# Minibinder mutants against an Actinomycetes response regulator

The target is a response regulator from Actinomycetes, or possibly one domain of it.

Target sequence: MIVDDNVRFLRAAGALLEHEGITVVAVATNSAEALRRAGEFRPDVLLVDIELGQESGLDLTRRLTAAAPAPWSRVILMSAHSEDDFGGLIDASPALGFLAKPRLSGVAIRRLLGDGHGEPG

Starting binder sequence: SITRRKTAEATQKLIELLKKYNGNYTNSFTDEFEEILELQRQVAENATEPDDKELAAAVYKAMQKLYIKILMAQ

Backbone model:
């Protein structure tokens, strides 16, 4: 599932991931739609834009990962900006990791999902 | 092959599009880019020879990645 207020990005990202064999079961442009559709489709992974219009993707991520009775544990944060622009906010987040939107790919998603957290040491 | 020729034609259309707008990425530019993406997606989908299909799919993926970079630079 992809959550972003940029409709052209949603369409382009969806097409890219589908071509790489990742099924995008739902998209959403705001937190309310994201929570509703996540409940309906129960996606395995959510890609959440940090800057979600006037809303915060960091806040949405906390709500998704704290949801009862069935929390979503696989949230990846996205931004057009680099991770450094957010200081420690991403590390403090319950998200699995961070992905710069220009570097979106199936390989990048699979790497964050636990094909490896990167090499230890 | 027909697949390789059509891939080259789609790539040439993309080069001409980039020159036509010269970095001015309007809604018309993004509409035309998406048309070229659909053409190349169909070329890859319709390819029958495995090597040609793999090449066409790789070119489609490269065009998609370029498009996302352009969208994010706006």
């Amino acid at each position: 599932m992809i959550v972003d207020d940029n409709v052209r990005f949603l369409r382009a990202a969806g097409a890219l991931l589908e071509h790489e064999g990742i099924t995008v079961v739902a998209v959403a442009t705001n937190s309310a739609e994201a929570l509703r559709r996540a409940g309906e489709f129960r996606p395995d992974v959510l890609l959440v834009d940090i800057e979600l219009g006037q809303e915060s993707g960091l806040d949405l991520t906390r709500r998704l990962t704290a949801a009862a009775p069935a929390p979503w544990s696989r949230v990846i944060l996205m931004s057009a900006h680099s991770e450094d622009d957010f200081g420690g906010l991403i590390d403090a987040s319950p998200a699995l990791g961070f992905l710069a939107k220009p570097r979106l790919s199936g390989v990048a998603i699979r790497r964050l999902l636990g094909d490896g957290h990167g090499e230890p040491g | 092959s027909i697949t390789r020729r059509k891939t080259a034609e789609a790539t040439q259309k993309l080069i001409e599009l980039l020159k036509k707008y010269n970095g001015n990425y309007t809604n018309s530019f993004t509409d035309e880019f998406e048309e070229i993406l659909e053409l190349q997606r169909q070329v890859a989908e319709n390819a029958t020879e495995p090597d040609d299909k793999e090449l066409a799919a790789a070119v489609y993926k490269a065009m998609q990645k370029l498009y996302i970079k352009i969208l994010m630079a706006q």

All structures here are computed, and every gain, loss or lack of change in affinity is a prediction rather than a measurement.

## Y67D

The Y67D mutation, in helix 3 of the binder, is expected to reduce affinity sharply. Tyr67 rests against Ala12 on a target helix, whereas the mutant cannot be placed on the target with confidence. A short, charged aspartate is probably a poor substitute for an aromatic ring over alanine's methyl group. The starting binder remains the parent sequence.

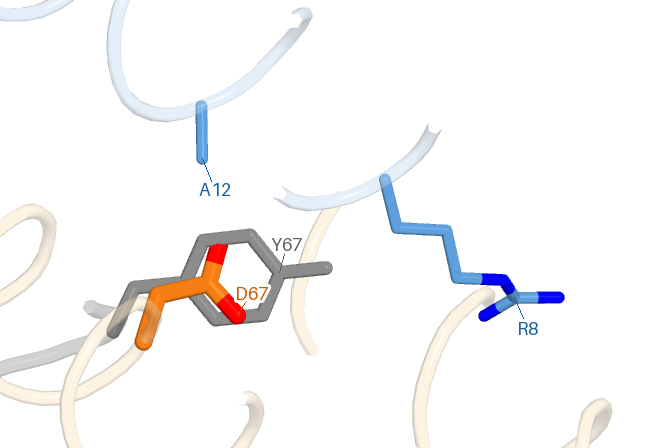
Y67D beside target Arg8 and Ala12, with the old side chain in gray, the new one in orange and target residues in blue. The close-ups each come from a single predicted structure, whose polar contacts are dashed; some don't hold up in repeat predictions, and the text doesn't count them.

## Q64M

Q64M, also in helix 3, leaves predicted affinity about the same. Gln64 hydrogen-bonds to the backbone of target Ala15 and lies against Leu16. Methionine gives up that bond but touches target Ala15, Leu16 and His19, so broader packing may offset the polar loss. The mutation is not kept.

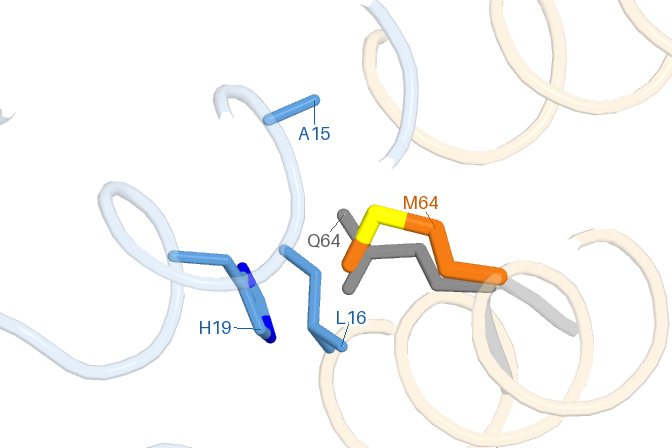
Q64M with target residues Ala15, Leu16 and His19.

## D31Y

For D31Y, in binder helix 2, the prediction is a large reduction in affinity. Asp31 forms a salt bridge with target Arg8, and with tyrosine in its place no reliable bound arrangement emerges. Losing the negative charge is a plausible cause, though the ring's bulk could also matter. The parent sequence keeps Asp31.

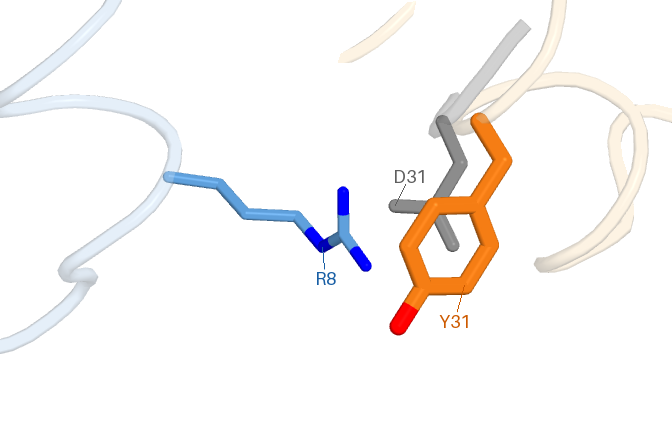
The D31Y mutation next to target Arg8.

## Y60T

The helix 3 mutant Y60T is expected to have greatly reduced affinity. Tyr60 lies against target His19, while the threonine version yields only an uncertain model of the complex. The small, branched side chain presumably cannot offer the histidine the reach or flat surface of an aromatic ring. Tyr60 stays.

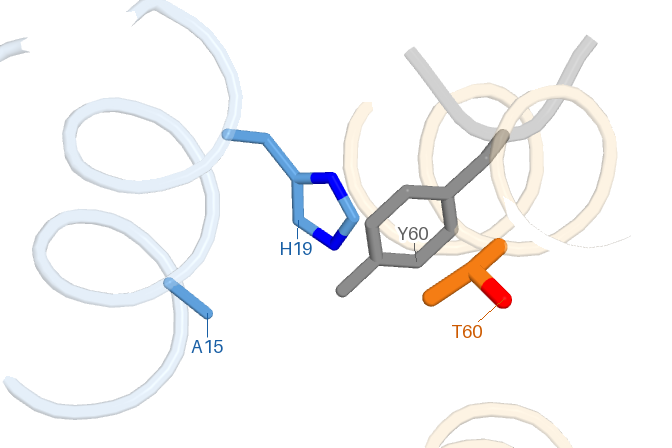
Y60T alongside Ala15 and His19 of the target.

## T30F

T30F, in helix 2, is expected to enhance affinity substantially. Thr30 both touches target Arg8 and hydrogen-bonds to it. Phenylalanine keeps only the packing, and elsewhere binder Leu71 gains contact with target Phe9. An aromatic face suits arginine's long side chain and flat, cationic tip, which, together with the new Leu71 contact, may outweigh the lost bond. This mutant becomes the parent sequence.

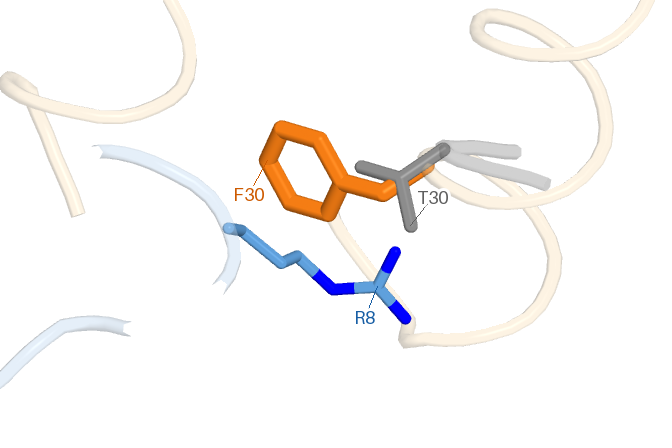
Close-up of T30F and target Arg8.

## K61Y

With K61Y, in helix 3, computed affinity is essentially unchanged. Lys61 sits against target Glu20 and forms a salt bridge with it. Tyrosine still touches Glu20, replaces the bridge with a hydrogen bond and also reaches target Leu16 and His19. Trading a charge pair for wider contact appears to be an even exchange, and Lys61 is retained.

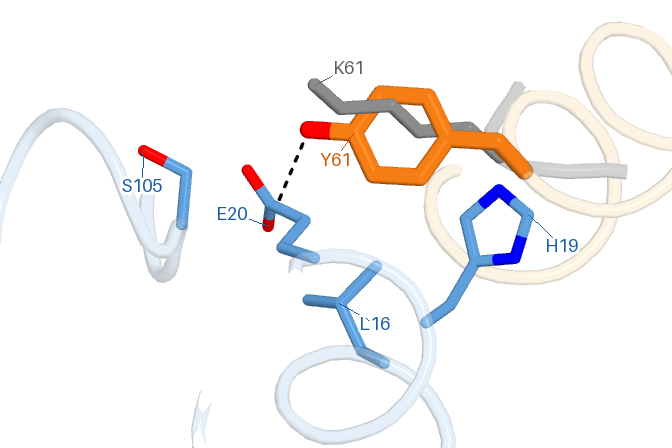
K61Y among target residues Leu16, His19, Glu20 and Ser105.

## I68L

The I68L mutation is expected to reduce affinity. In the parent sequence, Ile68 of helix 3 meets a hydrophobic patch formed by target Phe9, Ala12 and Leu16. Leucine holds on to Phe9 alone. Because these side chains are the same size and differ in where they branch, the result suggests that shape matters here as well as hydrophobicity. The mutant is set aside.

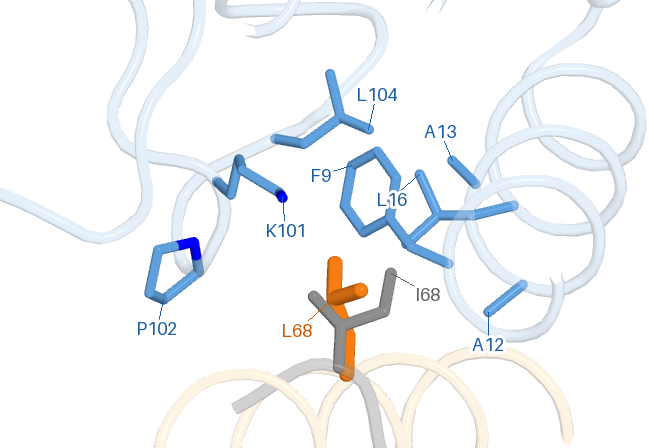
I68L with target Phe9, Ala12, Ala13, Leu16, Lys101, Pro102 and Leu104.

## I68V

At the same position, I68V is also predicted to reduce affinity. Valine branches next to the backbone as isoleucine does but is a carbon smaller, and it only grazes target Phe9, Ala12, Leu16, Lys101 and Pro102. Taken with the leucine mutant, this implies that filling the patch takes both the length and the branching of isoleucine. Ile68 stays in place.

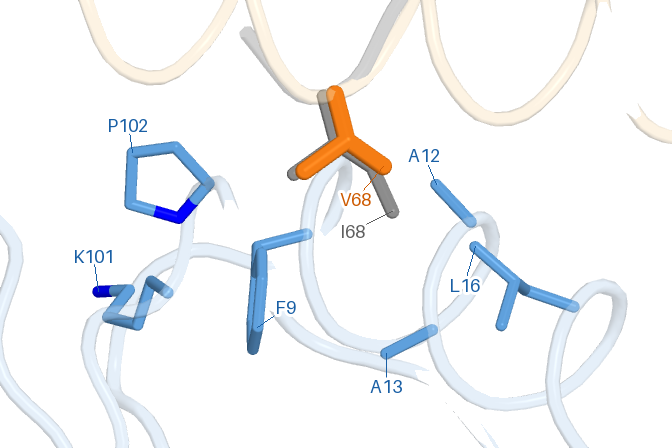
I68V with target Phe9, Ala12, Ala13, Leu16, Lys101 and Pro102.

## Y60E

Reduced affinity is the expectation for Y60E. Glutamate preserves the packing that Tyr60 makes with target His19 and adds a hydrogen bond to it. Along helix 3, binder Lys65 picks up contact with target Leu16, but binder Gln64 loses its bond to the target's Ala15 backbone. These mixed changes do not clearly explain the decline, although the threonine and glutamate results both fit a preference for a ring beside His19. The parent sequence is unchanged.

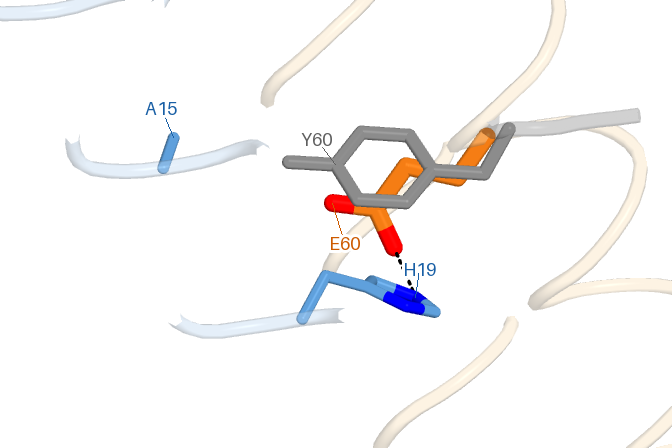
The Y60E mutation near target Ala15 and His19.

## Q64L

The Q64L mutation is expected to enhance affinity. Leucine forfeits glutamine's hydrogen bond to the target's Ala15 backbone, but nestles against Ala12 and Ala15 as well as Leu16. Nearby, binder Lys61 gains contact with target His19, and binder Lys65 with target Leu16. Since methionine was neutral here, albeit before T30F, hydrophobicity alone may not be enough, and the more compact leucine may fit this nonpolar surface better. Q64L joins T30F in the parent sequence.

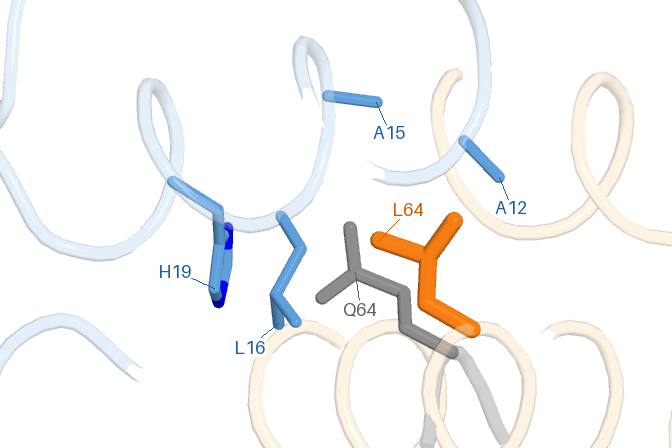
Q64L with Ala12, Ala15, Leu16 and His19 of the target.

## N27S

N27S, in helix 2, has no appreciable effect on predicted affinity. Asn27 hydrogen-bonds to target Arg8 through the backbone, and serine keeps that bond while adding another from its hydroxyl. The addition may be worth little because both groups could otherwise bond to water. The mutation is not carried forward.

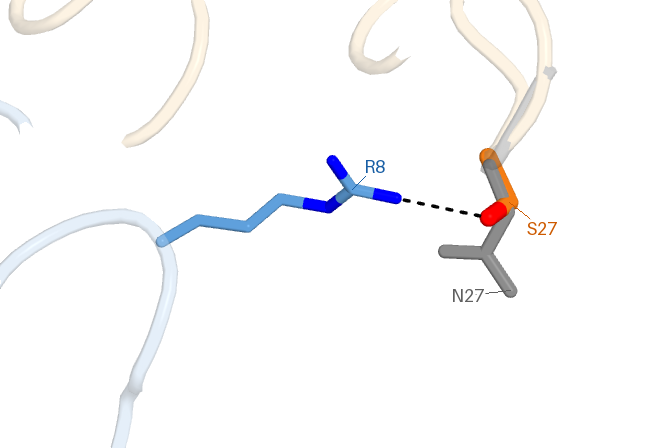
N27S shown beside target Arg8.

## K69M

The K69M mutant is expected to bind about as well as the parent sequence. Neither lysine nor methionine at this helix 3 position makes a consistent contact with the target. A more hydrophobic side chain probably gains nothing without a surface to rest on, and the binder keeps Lys69.

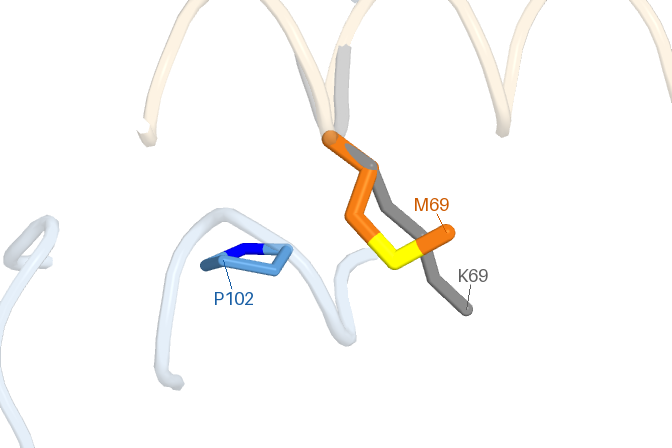
Close-up of K69M with target Pro102.

## Y67E

Y67E is predicted to reduce affinity. Where Tyr67 covers target Ala12, glutamate scarcely reaches it, and binder Leu64 loses its own contact with that alanine. As with aspartate, an acidic group seems ill suited to replace a ring on this nonpolar spot. The penalty is milder than for Y67D, but the parent sequences differ, so the two are not directly comparable. Tyr67 is retained.

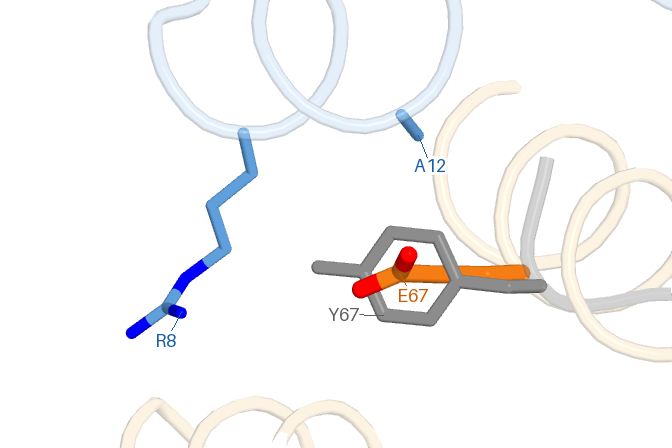
Y67E together with target Arg8 and Ala12.

## E34Y

In helix 2, E34Y comes out roughly neutral for modelled affinity. Glu34 forms salt bridges with target Arg8 and Arg11, whereas tyrosine lies against Arg11 and Ala12. The ring's packing apparently compensates for the lost charge pairing, in contrast to the same substitution at binder Asp31. Glu34 remains in the parent sequence.

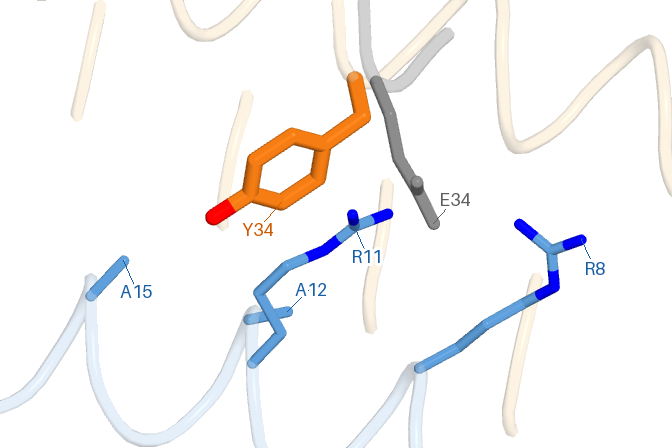
E34Y among target Arg8, Arg11, Ala12 and Ala15.

## M72T

Little change in affinity is expected from M72T, near the end of helix 3. Met72 touches target Phe9 and the loop residues Lys101 and Pro102, and threonine reaches the same partners despite being smaller and more polar. That may be why this position tolerates the exchange. The mutation is not adopted.

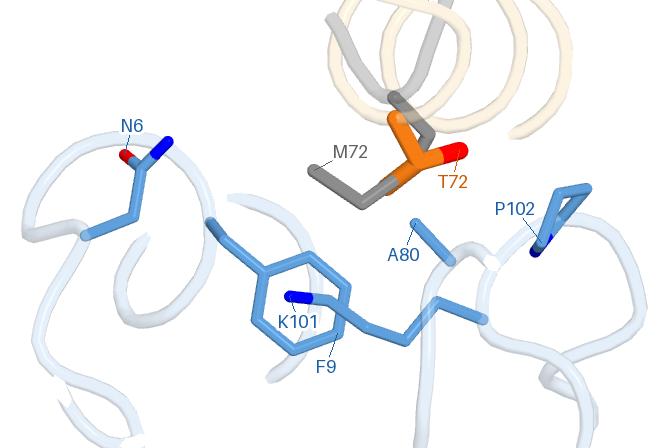
M72T with target Asn6, Phe9, Ala80, Lys101 and Pro102.

## L71N

The helix 3 mutation L71N is expected to reduce affinity. Leu71 leans on target Arg8 and Phe9. Asparagine gives up both and instead hydrogen-bonds to Asn6 in a target loop, while binder Tyr67 gains contact with Arg8. The new interactions seemingly fail to repay the loss of leucine's nonpolar packing, and Leu71 stays.

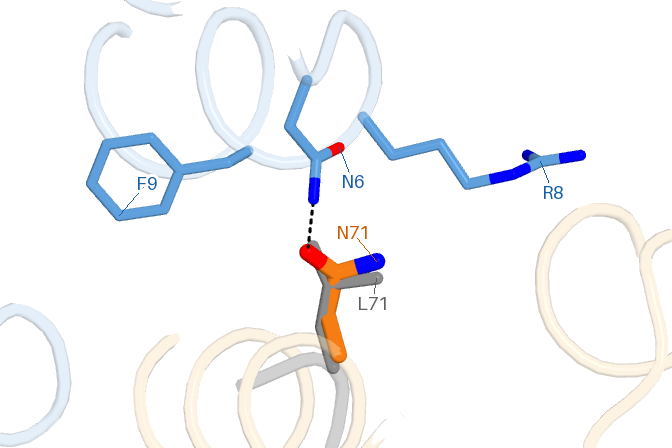
L71N beside target Asn6, Arg8 and Phe9.

## The design carrying T30F and Q64L

The best design overall combines T30F and Q64L. Its interface is modelled with confidence, and its expected affinity is far higher than that of the starting binder.

Final binder sequence: SITRRKTAEATQKLIELLKKYNGNYTNSFFDEFEEILELQRQVAENATEPDDKELAAAVYKAMLKLYIKILMAQ

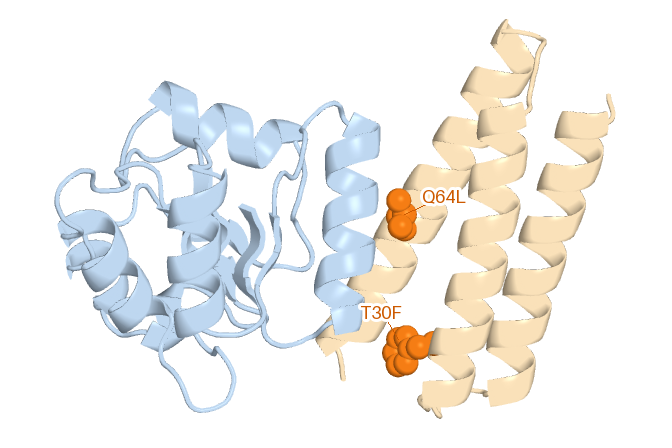
The whole final complex, with the target in pale blue, the binder in pale orange and the T30F and Q64L side chains as orange spheres.

## What this target wants from a binder

The predictions favor a binder that follows the target helix from Arg8 to Glu20, pairing with its charged ends and covering its nonpolar middle. Around target Arg8, binder helix 2 does best with an aromatic Phe30 and an acidic Asp31. Position 34 can either pair with the target's arginines as glutamate or pack as tyrosine.

Binder helix 3 supplies most of the packing. Leu64, Tyr67, Ile68 and Leu71 cover target Phe9, Ala12, Ala15 and Leu16, while the ring of binder Tyr60 meets target His19. Shape appears to count: leucine is favored over glutamine at 64, where methionine brings no gain, and isoleucine over leucine or valine at 68. Binder positions 27, 61, 69 and 72 each tolerate the one alternative tried, without predicted benefit.

The predictions argue against putting tyrosine at binder position 31, threonine or glutamate at 60, an acid at 67, or asparagine at 71. Across these mutants, they favor well-fitted nonpolar and aromatic packing over additional hydrogen bonds.